Side-chain swaps in a nanobody against DRG63_11720

The target was the bacterial UPF0235 protein DRG63_11720: MGEGKHREAKIRVKVIPGASKNQIVGLEDGLVRIKIAAPPVKGKANKTLRDYLAKRLRVKKGDIEITSGEHSRVKTVSITGMDEEEVIQVMLRAISAQNKSIS

The starting nanobody, numbered sequentially rather than by an antibody scheme, was: QVQLVESGGGLVQTGGSLRLSCAASGRTFSLKAFGWFRQAPGKEREFVSSIRSSGGSTFYANSVKGRFTISRDNAKNTVYLQMNSLKAEDTAVYYCAATYPLNDDVRNRGNYYYWGQGTQVTVSS

Co-folded model of the target and the binder:
């Protein structure tokens, strides 16, 4: 019964390419704001975003899909194997960990 | 998956009172903090008050302490902001926000994922 037993989250992200490091920088207005350490060249920022999210969420790269906004800073990302609240909790932990280091 | 709708805004004279409501719908079970923020023209959105679901801890900006009270009705999934002794500087669009559990600062707007559309509060002399 594989079709009747899976979780999926859809989140909206705002990508800031050309950053010095990958970083989840905050939440607001239903967006996850993420700096991506990739040049603003077609496809490279999207690949880095998928790789970063897969690592952060501890899912496979194939579990991450950009379902809209491939050429836009604001994208919809689907994550298989997690629900929305699980994803947002990981984002919040990442924001909290970064804030503890400096403020 | 979560929608927040504010109501109760309006025009009120200095010294008056208003009660704002924020109705939450959708998958609200895991929401563990609710907040009120406000934005006056030309200013950034600022913290007003927040409440944690567990334990009911409440937090207030210094500018509203003693005048505003946040409360929550869990059965109705509704958060309230009772605003008393209103001043001209309280004029703003008031936004309800909600987020999931963490040991994070519930005064920080960057920790809130869900936001309502806002309700206007205008305090006249």
């Amino acid at each position: 019964m594989g079709e009747g037993k899976h979780r999926e989250a859809k989140i909206r992200v705002k990508v800031i390419p050309g950053a010095s490091k990958n970083q989840i920088v905050g939440l607001e207005d239903g967006l996850v704001r993420i700096k991506i350490a990739a040049p603003p060249v077609k496809g490279k920022a999207n690949k880095t975003l998928r790789d970063y999210l897969a690592k952060r969420l501890r899912v496979k790269k194939g579990d991450i899909e950009i379902t809209s906004g491939e050429h836009s800073r604001v994208k919809t990302v689907s994550i298989t194997g997690m629900d929305e609240e699980e994803v947002i909790q990981v984002m919040l932990r990442a924001i909290s960990a970064q804030n503890k280091s400096i403020s | 998956q979560v929608q927040l709708v504010e109501s109760g805004g309006g025009l009120v004279q200095t010294g008056g009172s208003l009660r704002l409501s924020c109705a939450a719908s959708g998958r609200t079970f895991s929401l563990k903090a609710f907040g009120w923020f406000r934005q006056a023209p030309g200013k950034e959105r600022e913290f007003v008050s927040s409440i944690r679901s567990s334990g009911g801890s409440t937090f207030y900006a210094n500018s509203v302490k003693g005048r505003f009270t946040i409360s929550r009705d869990n059965a109705k999934n509704t958060v309230y902001l009772q605003m008393n002794s209103l001043k001209a500087e309280d004029t703003a669009v008031y936004y309800c926000a909600a987020t999931y559990p963490l040991n994070d600062d519930v005064r920080n707007r960057g920790n809130y994922y869900y936001w309502g559309q806002g309700t206007q509060v205008t305090v006249s002399s």

Every structure and verdict here came from computational prediction, and no affinity was measured.

Variant 1. Y114->K, in the nanobody's CDR3, was predicted to be strongly deleterious against the starting design, which served as the first reference. Y114 had rested against E84, on a target helix, and hydrogen-bonded to it. With lysine, no reliable binding pose emerged. A positive charge beside a glutamate looks attractive, but a flexible chain probably could not replace a ring that supplied both a broad surface and a well-placed hydroxyl.

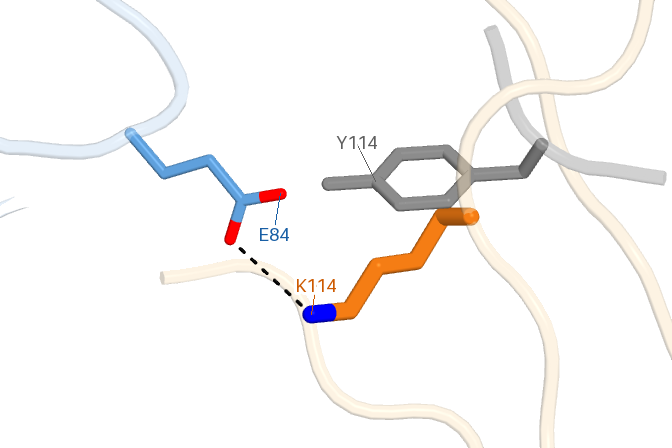
Y114->K beside target E84, with the old side chain in gray, the new one in orange and target residues in blue. Here and below, any dashes link polar atoms that lie close in one sampled model; the text counts only contacts that most of the models share.

Variant 2. The CDR3 pair Y100->L/Y113->E was also predicted to be strongly deleterious. Y100 had lain against the target's helical E85 and I88. Y113 had touched target L27, G30, L31 and I88, hydrogen-bonding to the G30 backbone through both its main chain and its side chain. The variant could not be placed with confidence. An acid near that hydrophobic patch was a plausible problem, but the swaps could not be judged separately.

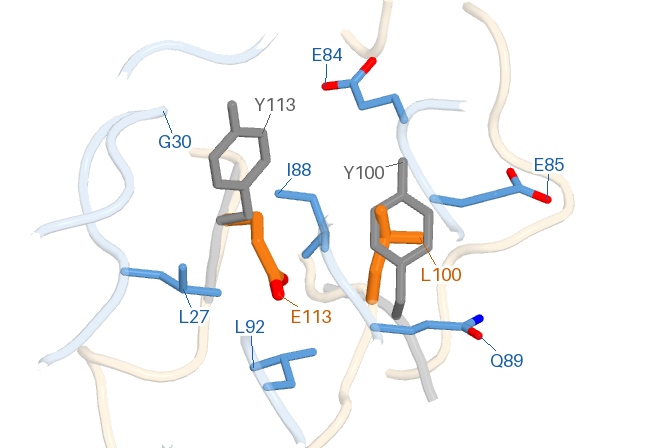
Y100->L/Y113->E laid onto the reference pose, with target L27, G30, E85 and I88.

Variant 3. For Y113->W, the prediction was deleterious. Tryptophan kept an aromatic ring where the target's loop at L27 and G30 met its helix at I88, yet the pose became uncertain. The larger ring system may have fitted poorly, and it lacked tyrosine's hydroxyl.

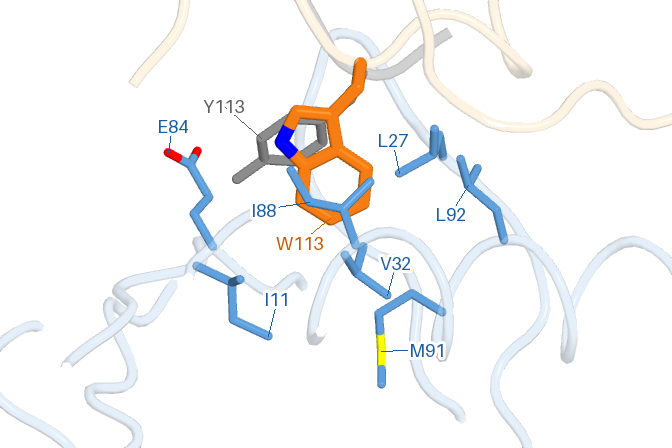
Y113->W with target L27, V32, I88 and L92 among the surrounding residues.

Variant 4. Y112->S, in CDR3, was predicted to be highly deleterious. Y112 had only grazed target L27 and E28, but with serine there was no dependable pose. Such slight contacts did not explain the loss. The ring may instead have supported the shape of CDR3 itself.

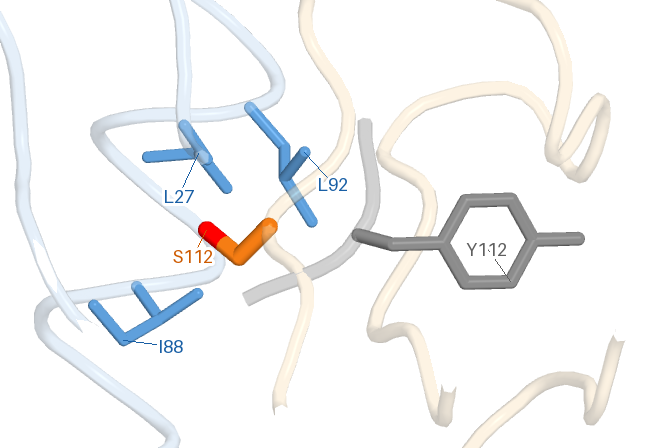
Y112->S laid onto the reference pose, with target L27, I88 and L92.

Variant 5. Together, S30->R/Y112->E were predicted to be strongly deleterious. The nanobody's S30, in CDR1, had hydrogen-bonded to target E85, while Y112 lay at the margin of the contact. Arginine could in principle pair with E85, but no convincing complex formed in the model. Losing the ring at 112 might have been enough, so the arginine's own effect remained unknown.

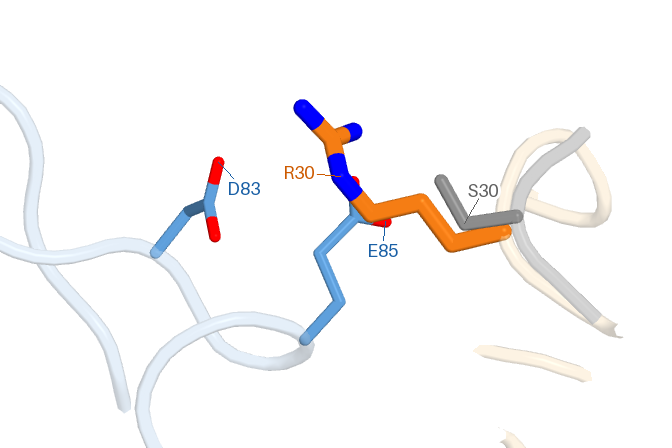
The S30->R swap laid onto the reference pose, with target D83 and E85.

Variant 6. Y113->I gave a strongly deleterious prediction. Isoleucine might seem a natural partner for target L27 and I88, which the tyrosine had touched, but the pose was left unresolved. Hydrophobicity alone was apparently insufficient, since a short, branched side chain offers neither tyrosine's reach nor its flat face.

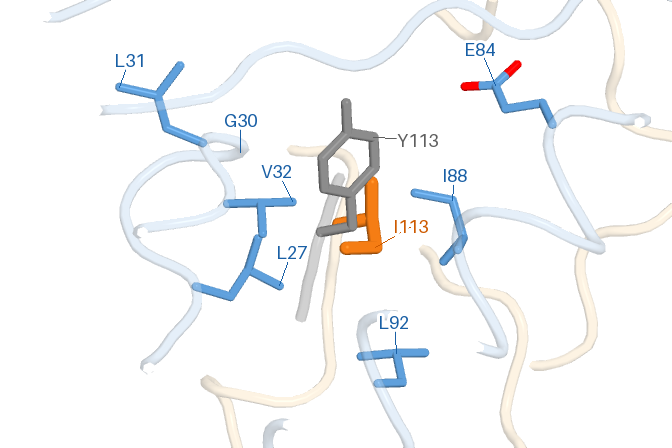
Y113->I near target L27, G30, L31 and I88.

Variant 7. R27->N/Y100->L, in CDR1 and CDR3 respectively, was predicted to be severely deleterious. The nanobody's R27 had made no consistent contact with the target, whereas Y100 had covered target E85 and I88. The variant had no trustworthy pose. Suspicion fell on the leucine, shared with variant 2, although neither variant tested it alone.

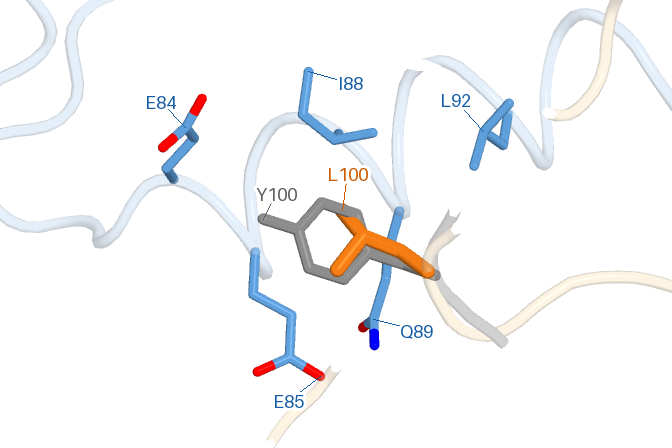
The Y100->L swap with target E84, E85, I88, Q89 and L92.

Variant 8. The CDR3 swaps T99->V/N111->L were predicted to be beneficial. T99 had only brushed target L92, and valine, similar in shape but with a methyl in place of the hydroxyl, now sat firmly against it. N111 had already touched L92, and leucine kept that contact while extending to target I95. Elsewhere, the nanobody's R109 gained packing against target E28, and Y113 lost its contact with target L31. Replacing polar groups beside a hydrophobic helix face probably explained the gain, though the credit could not be divided. Both swaps were carried forward in the new reference.

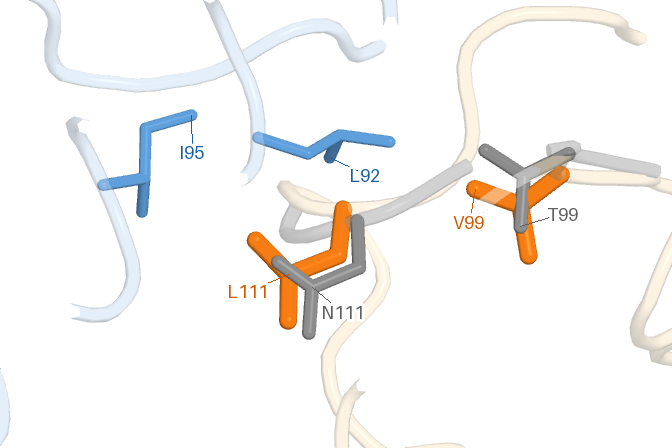
T99->V/N111->L beside target L92 and I95.

Variant 9. On this background, Y113->M was predicted to be strongly deleterious. The reference tyrosine still nestled against target L27, G30 and I88, with a main-chain hydrogen bond to G30. Methionine can adapt to many hydrophobic pockets, but it produced no settled pose here, suggesting that the site favored a rigid ring.

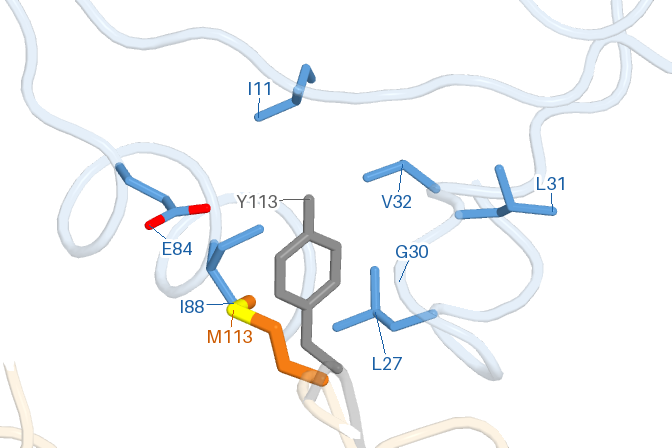
Y113->M laid onto the reference pose, with target L27, G30, V32 and I88.

Variant 10. A strongly deleterious prediction followed for Y113->L as well. Leucine could in principle make the same main-chain bond to target G30, yet the model found no secure placement. That bond may have depended on the tyrosine side chain seating itself against target L27 and I88.

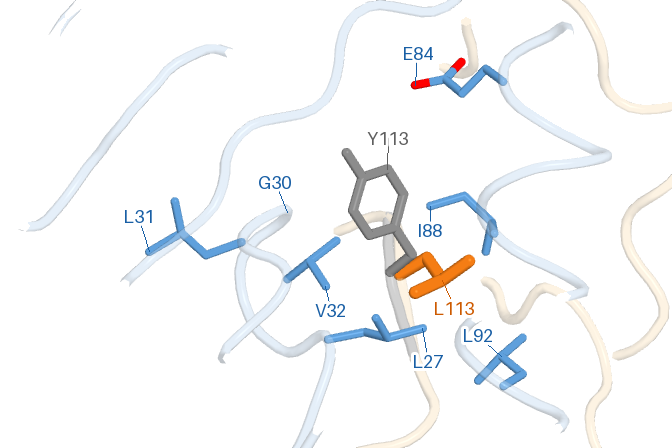
Y113->L laid onto the reference pose, with target L27, G30, I88 and L92.

Variant 11. N103->A, in CDR3, was predicted to be beneficial. The asparagine had no persistent target contact, and the alanine only just reached target L92. Meanwhile, a salt bridge that the reference had shown between nanobody R27 and target D83 disappeared. These changes did not account for the improvement. A small nonpolar residue may simply have suited the loop's conformation near the helix. The alanine was kept, and this variant became the reference.

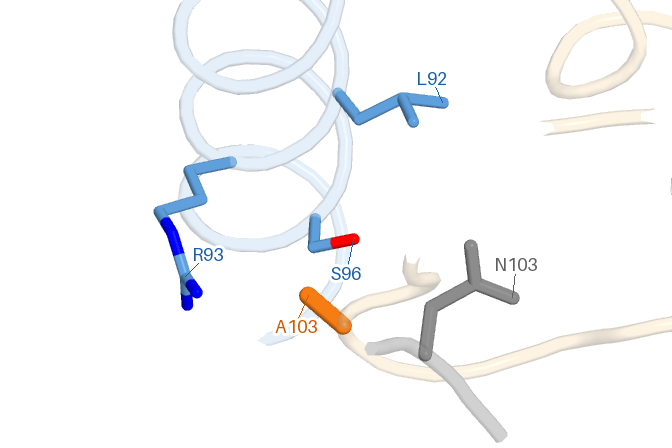
N103->A near target L92, R93 and S96.

Variant 12. Y113->R was predicted to be highly deleterious. The tyrosine's contacts with target L27, G30 and I88 gave way to an uncertain pose. Arginine has length and a planar end, but its charge was probably costly in this largely nonpolar spot. Like the uncharged replacements, it did not reproduce tyrosine's shape.

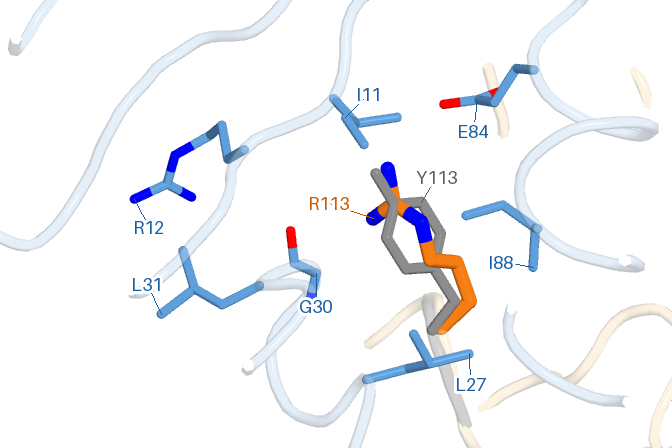
Y113->R laid onto the reference pose, with target R12, L27, G30 and I88.

Variant 13. The prediction for P101->T, in CDR3, was strongly deleterious. Proline had leaned on target Q89, whereas threonine leaned on L92, about a turn farther along the helix. Exchanging one contact for another did not obviously explain so large a drop. Threonine's branching next to the backbone may have disturbed the local fit.

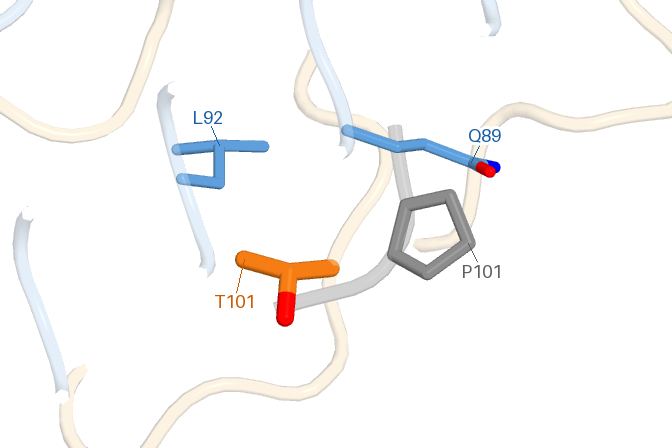
P101->T with target Q89 and L92.

Variant 14. Y100->P/L111->F was predicted to be severely deleterious. Y100 had contacted target E85 and I88, and L111 had contacted target L92 and I95, so both swaps faced the same helix. No pose could be assigned with confidence. Proline removed a ring and constrained the backbone, while phenylalanine added bulk, and either could have been responsible.

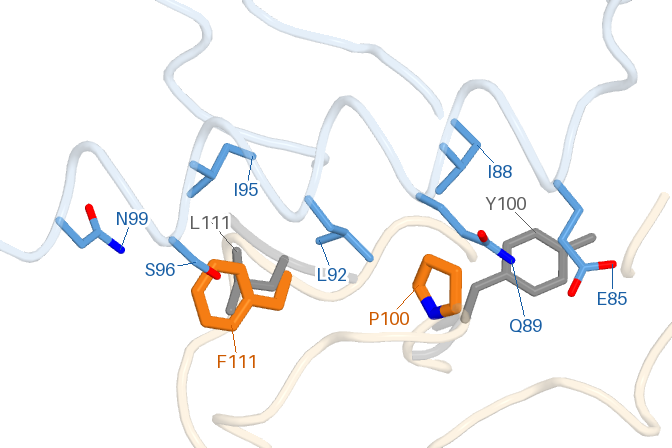
Y100->P/L111->F along target E85, I88, L92 and I95.

Variant 15. Y112->S, now on the updated reference, was again predicted to be strongly deleterious. The tyrosine made only glancing contact with target L27, E28 and D29, and serine once more left the pose undefined. The repeat on a different background strengthened the inference that Y112 had a structural role that its target contacts did not reveal.

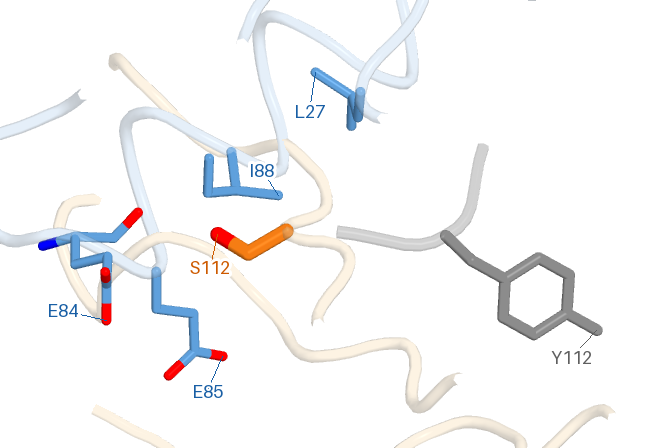
Y112->S laid onto the reference pose, with target L27, E84, E85 and I88.

Variant 16. The CDR3 combination D104->Q/Y114->R was predicted to be strongly deleterious. In the reference, D104 scarcely reached target S96, while Y114 retained its packing and hydrogen bond with target E84. The variant yielded no reliable complex. Its swaps were not separated, but the lysine in variant 1 suggested that trading this ring for a positive charge was the likelier cause.

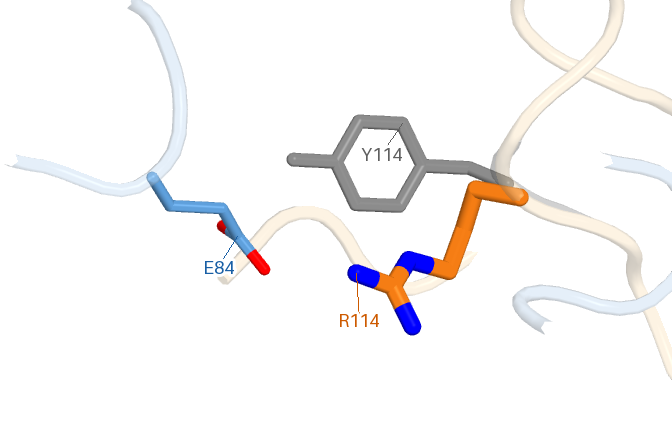
The Y114->R swap laid onto the reference pose, beside target E84.

Variant 17. G110->N, in CDR3, was predicted to be beneficial. Glycine had formed a main-chain hydrogen bond with the backbone of target L27. Asparagine preserved it and added contact with G26, at the end of a target strand. Asparagine tolerates many backbone conformations otherwise typical of glycine, which may have let it add surface without distorting the loop. This variant became the reference.

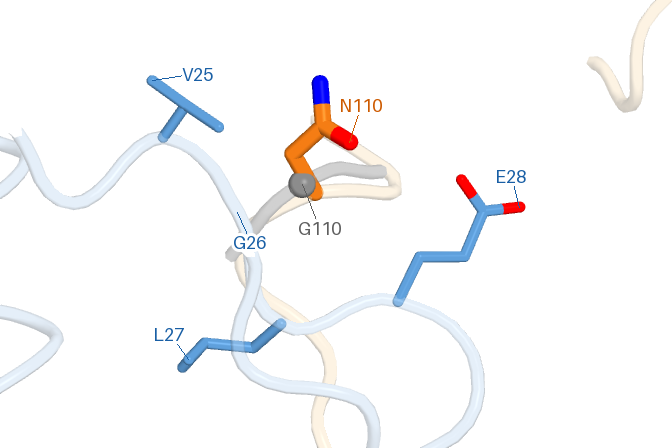
G110->N beside target V25, G26, L27 and E28.

Variant 18. For L111->V, the predicted effect was strongly deleterious. Leucine had spanned target L92 and I95, but the shorter valine reached only L92. Nanobody Y113 regained contact with target L31, which evidently did not compensate. Both valine and the original asparagine missed I95, suggesting that leucine's shape and reach mattered as well as its hydrophobicity.

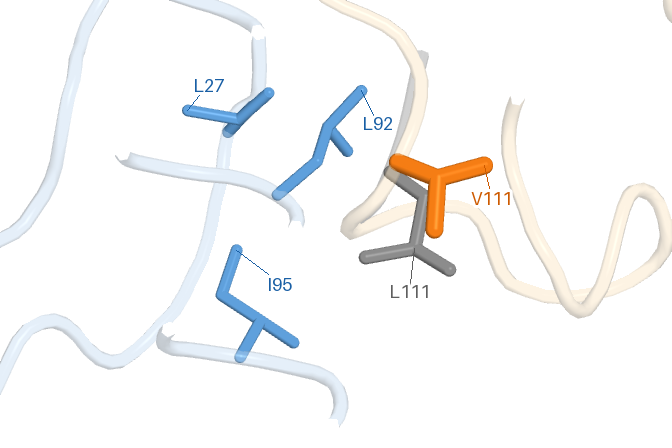
L111->V with target L27, L92 and I95.

Variant 19. P101->S was predicted to be neutral, and the reference stayed as it was. By this point the proline had no stable target contact, and serine only skimmed target L92. The proline ring was therefore apparently dispensable here. Threonine's much poorer result could have reflected its extra methyl group, or the earlier background in which P101 still touched target Q89.

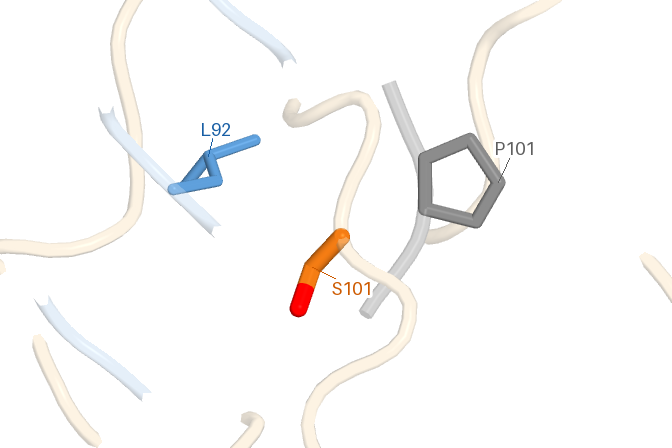
P101->S near target L92.

The best design overall was variant 17, which carried T99->V/N103->A/G110->N/N111->L. It had a confidently modelled interface and was predicted to be a large improvement on the start.

Its sequence was: QVQLVESGGGLVQTGGSLRLSCAASGRTFSLKAFGWFRQAPGKEREFVSSIRSSGGSTFYANSVKGRFTISRDNAKNTVYLQMNSLKAEDTAVYYCAAVYPLADDVRNRNLYYYWGQGTQVTVSS

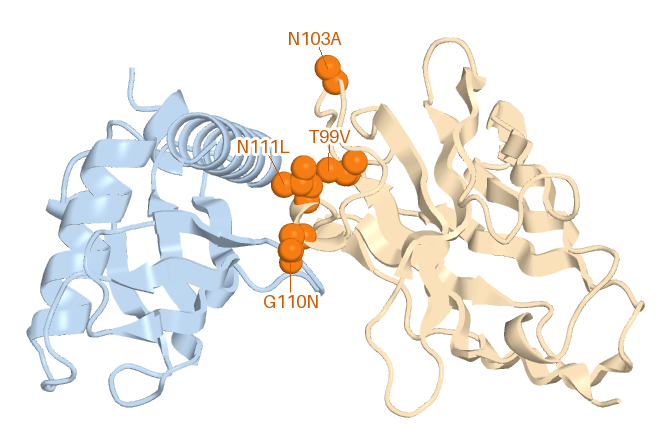
The final complex, with the target in pale blue, the nanobody in pale orange and the side chains that differ from the start as orange spheres.

Taken together, the predictions favored a binder whose CDR3 covered both the target helix from E84 to I95 and the neighboring stretch from G26 to G30. On the helix, they favored nonpolar side chains of the right size: valine at nanobody position 99 against L92, and leucine at 111 bridging L92 and I95. Alanine was preferred to asparagine nearby at 103. On the other side, asparagine at 110 added contact with target G26 while keeping the backbone bond to L27.

Tyrosines appeared to anchor the interface. Nanobody Y113 joined the target's loop to its helix, and no replacement matched it, although tryptophan cost least. Y114 engaged target E84, and Y100 covered E85 and I88, though Y100 was only ever changed alongside another residue. Around this core, the final model had nanobody S30 hydrogen-bonded to target E85, R109 paired with E28, and the framework residues R45 and W115 meeting E28 and D29 through salt bridges and packing, respectively.

The predictions argued against trading the tyrosines for aliphatic or charged residues, even beside a target acid, and against shortening L111 or placing threonine at 101. They also favored keeping the ring at nanobody position 112, despite how little of the target it touched.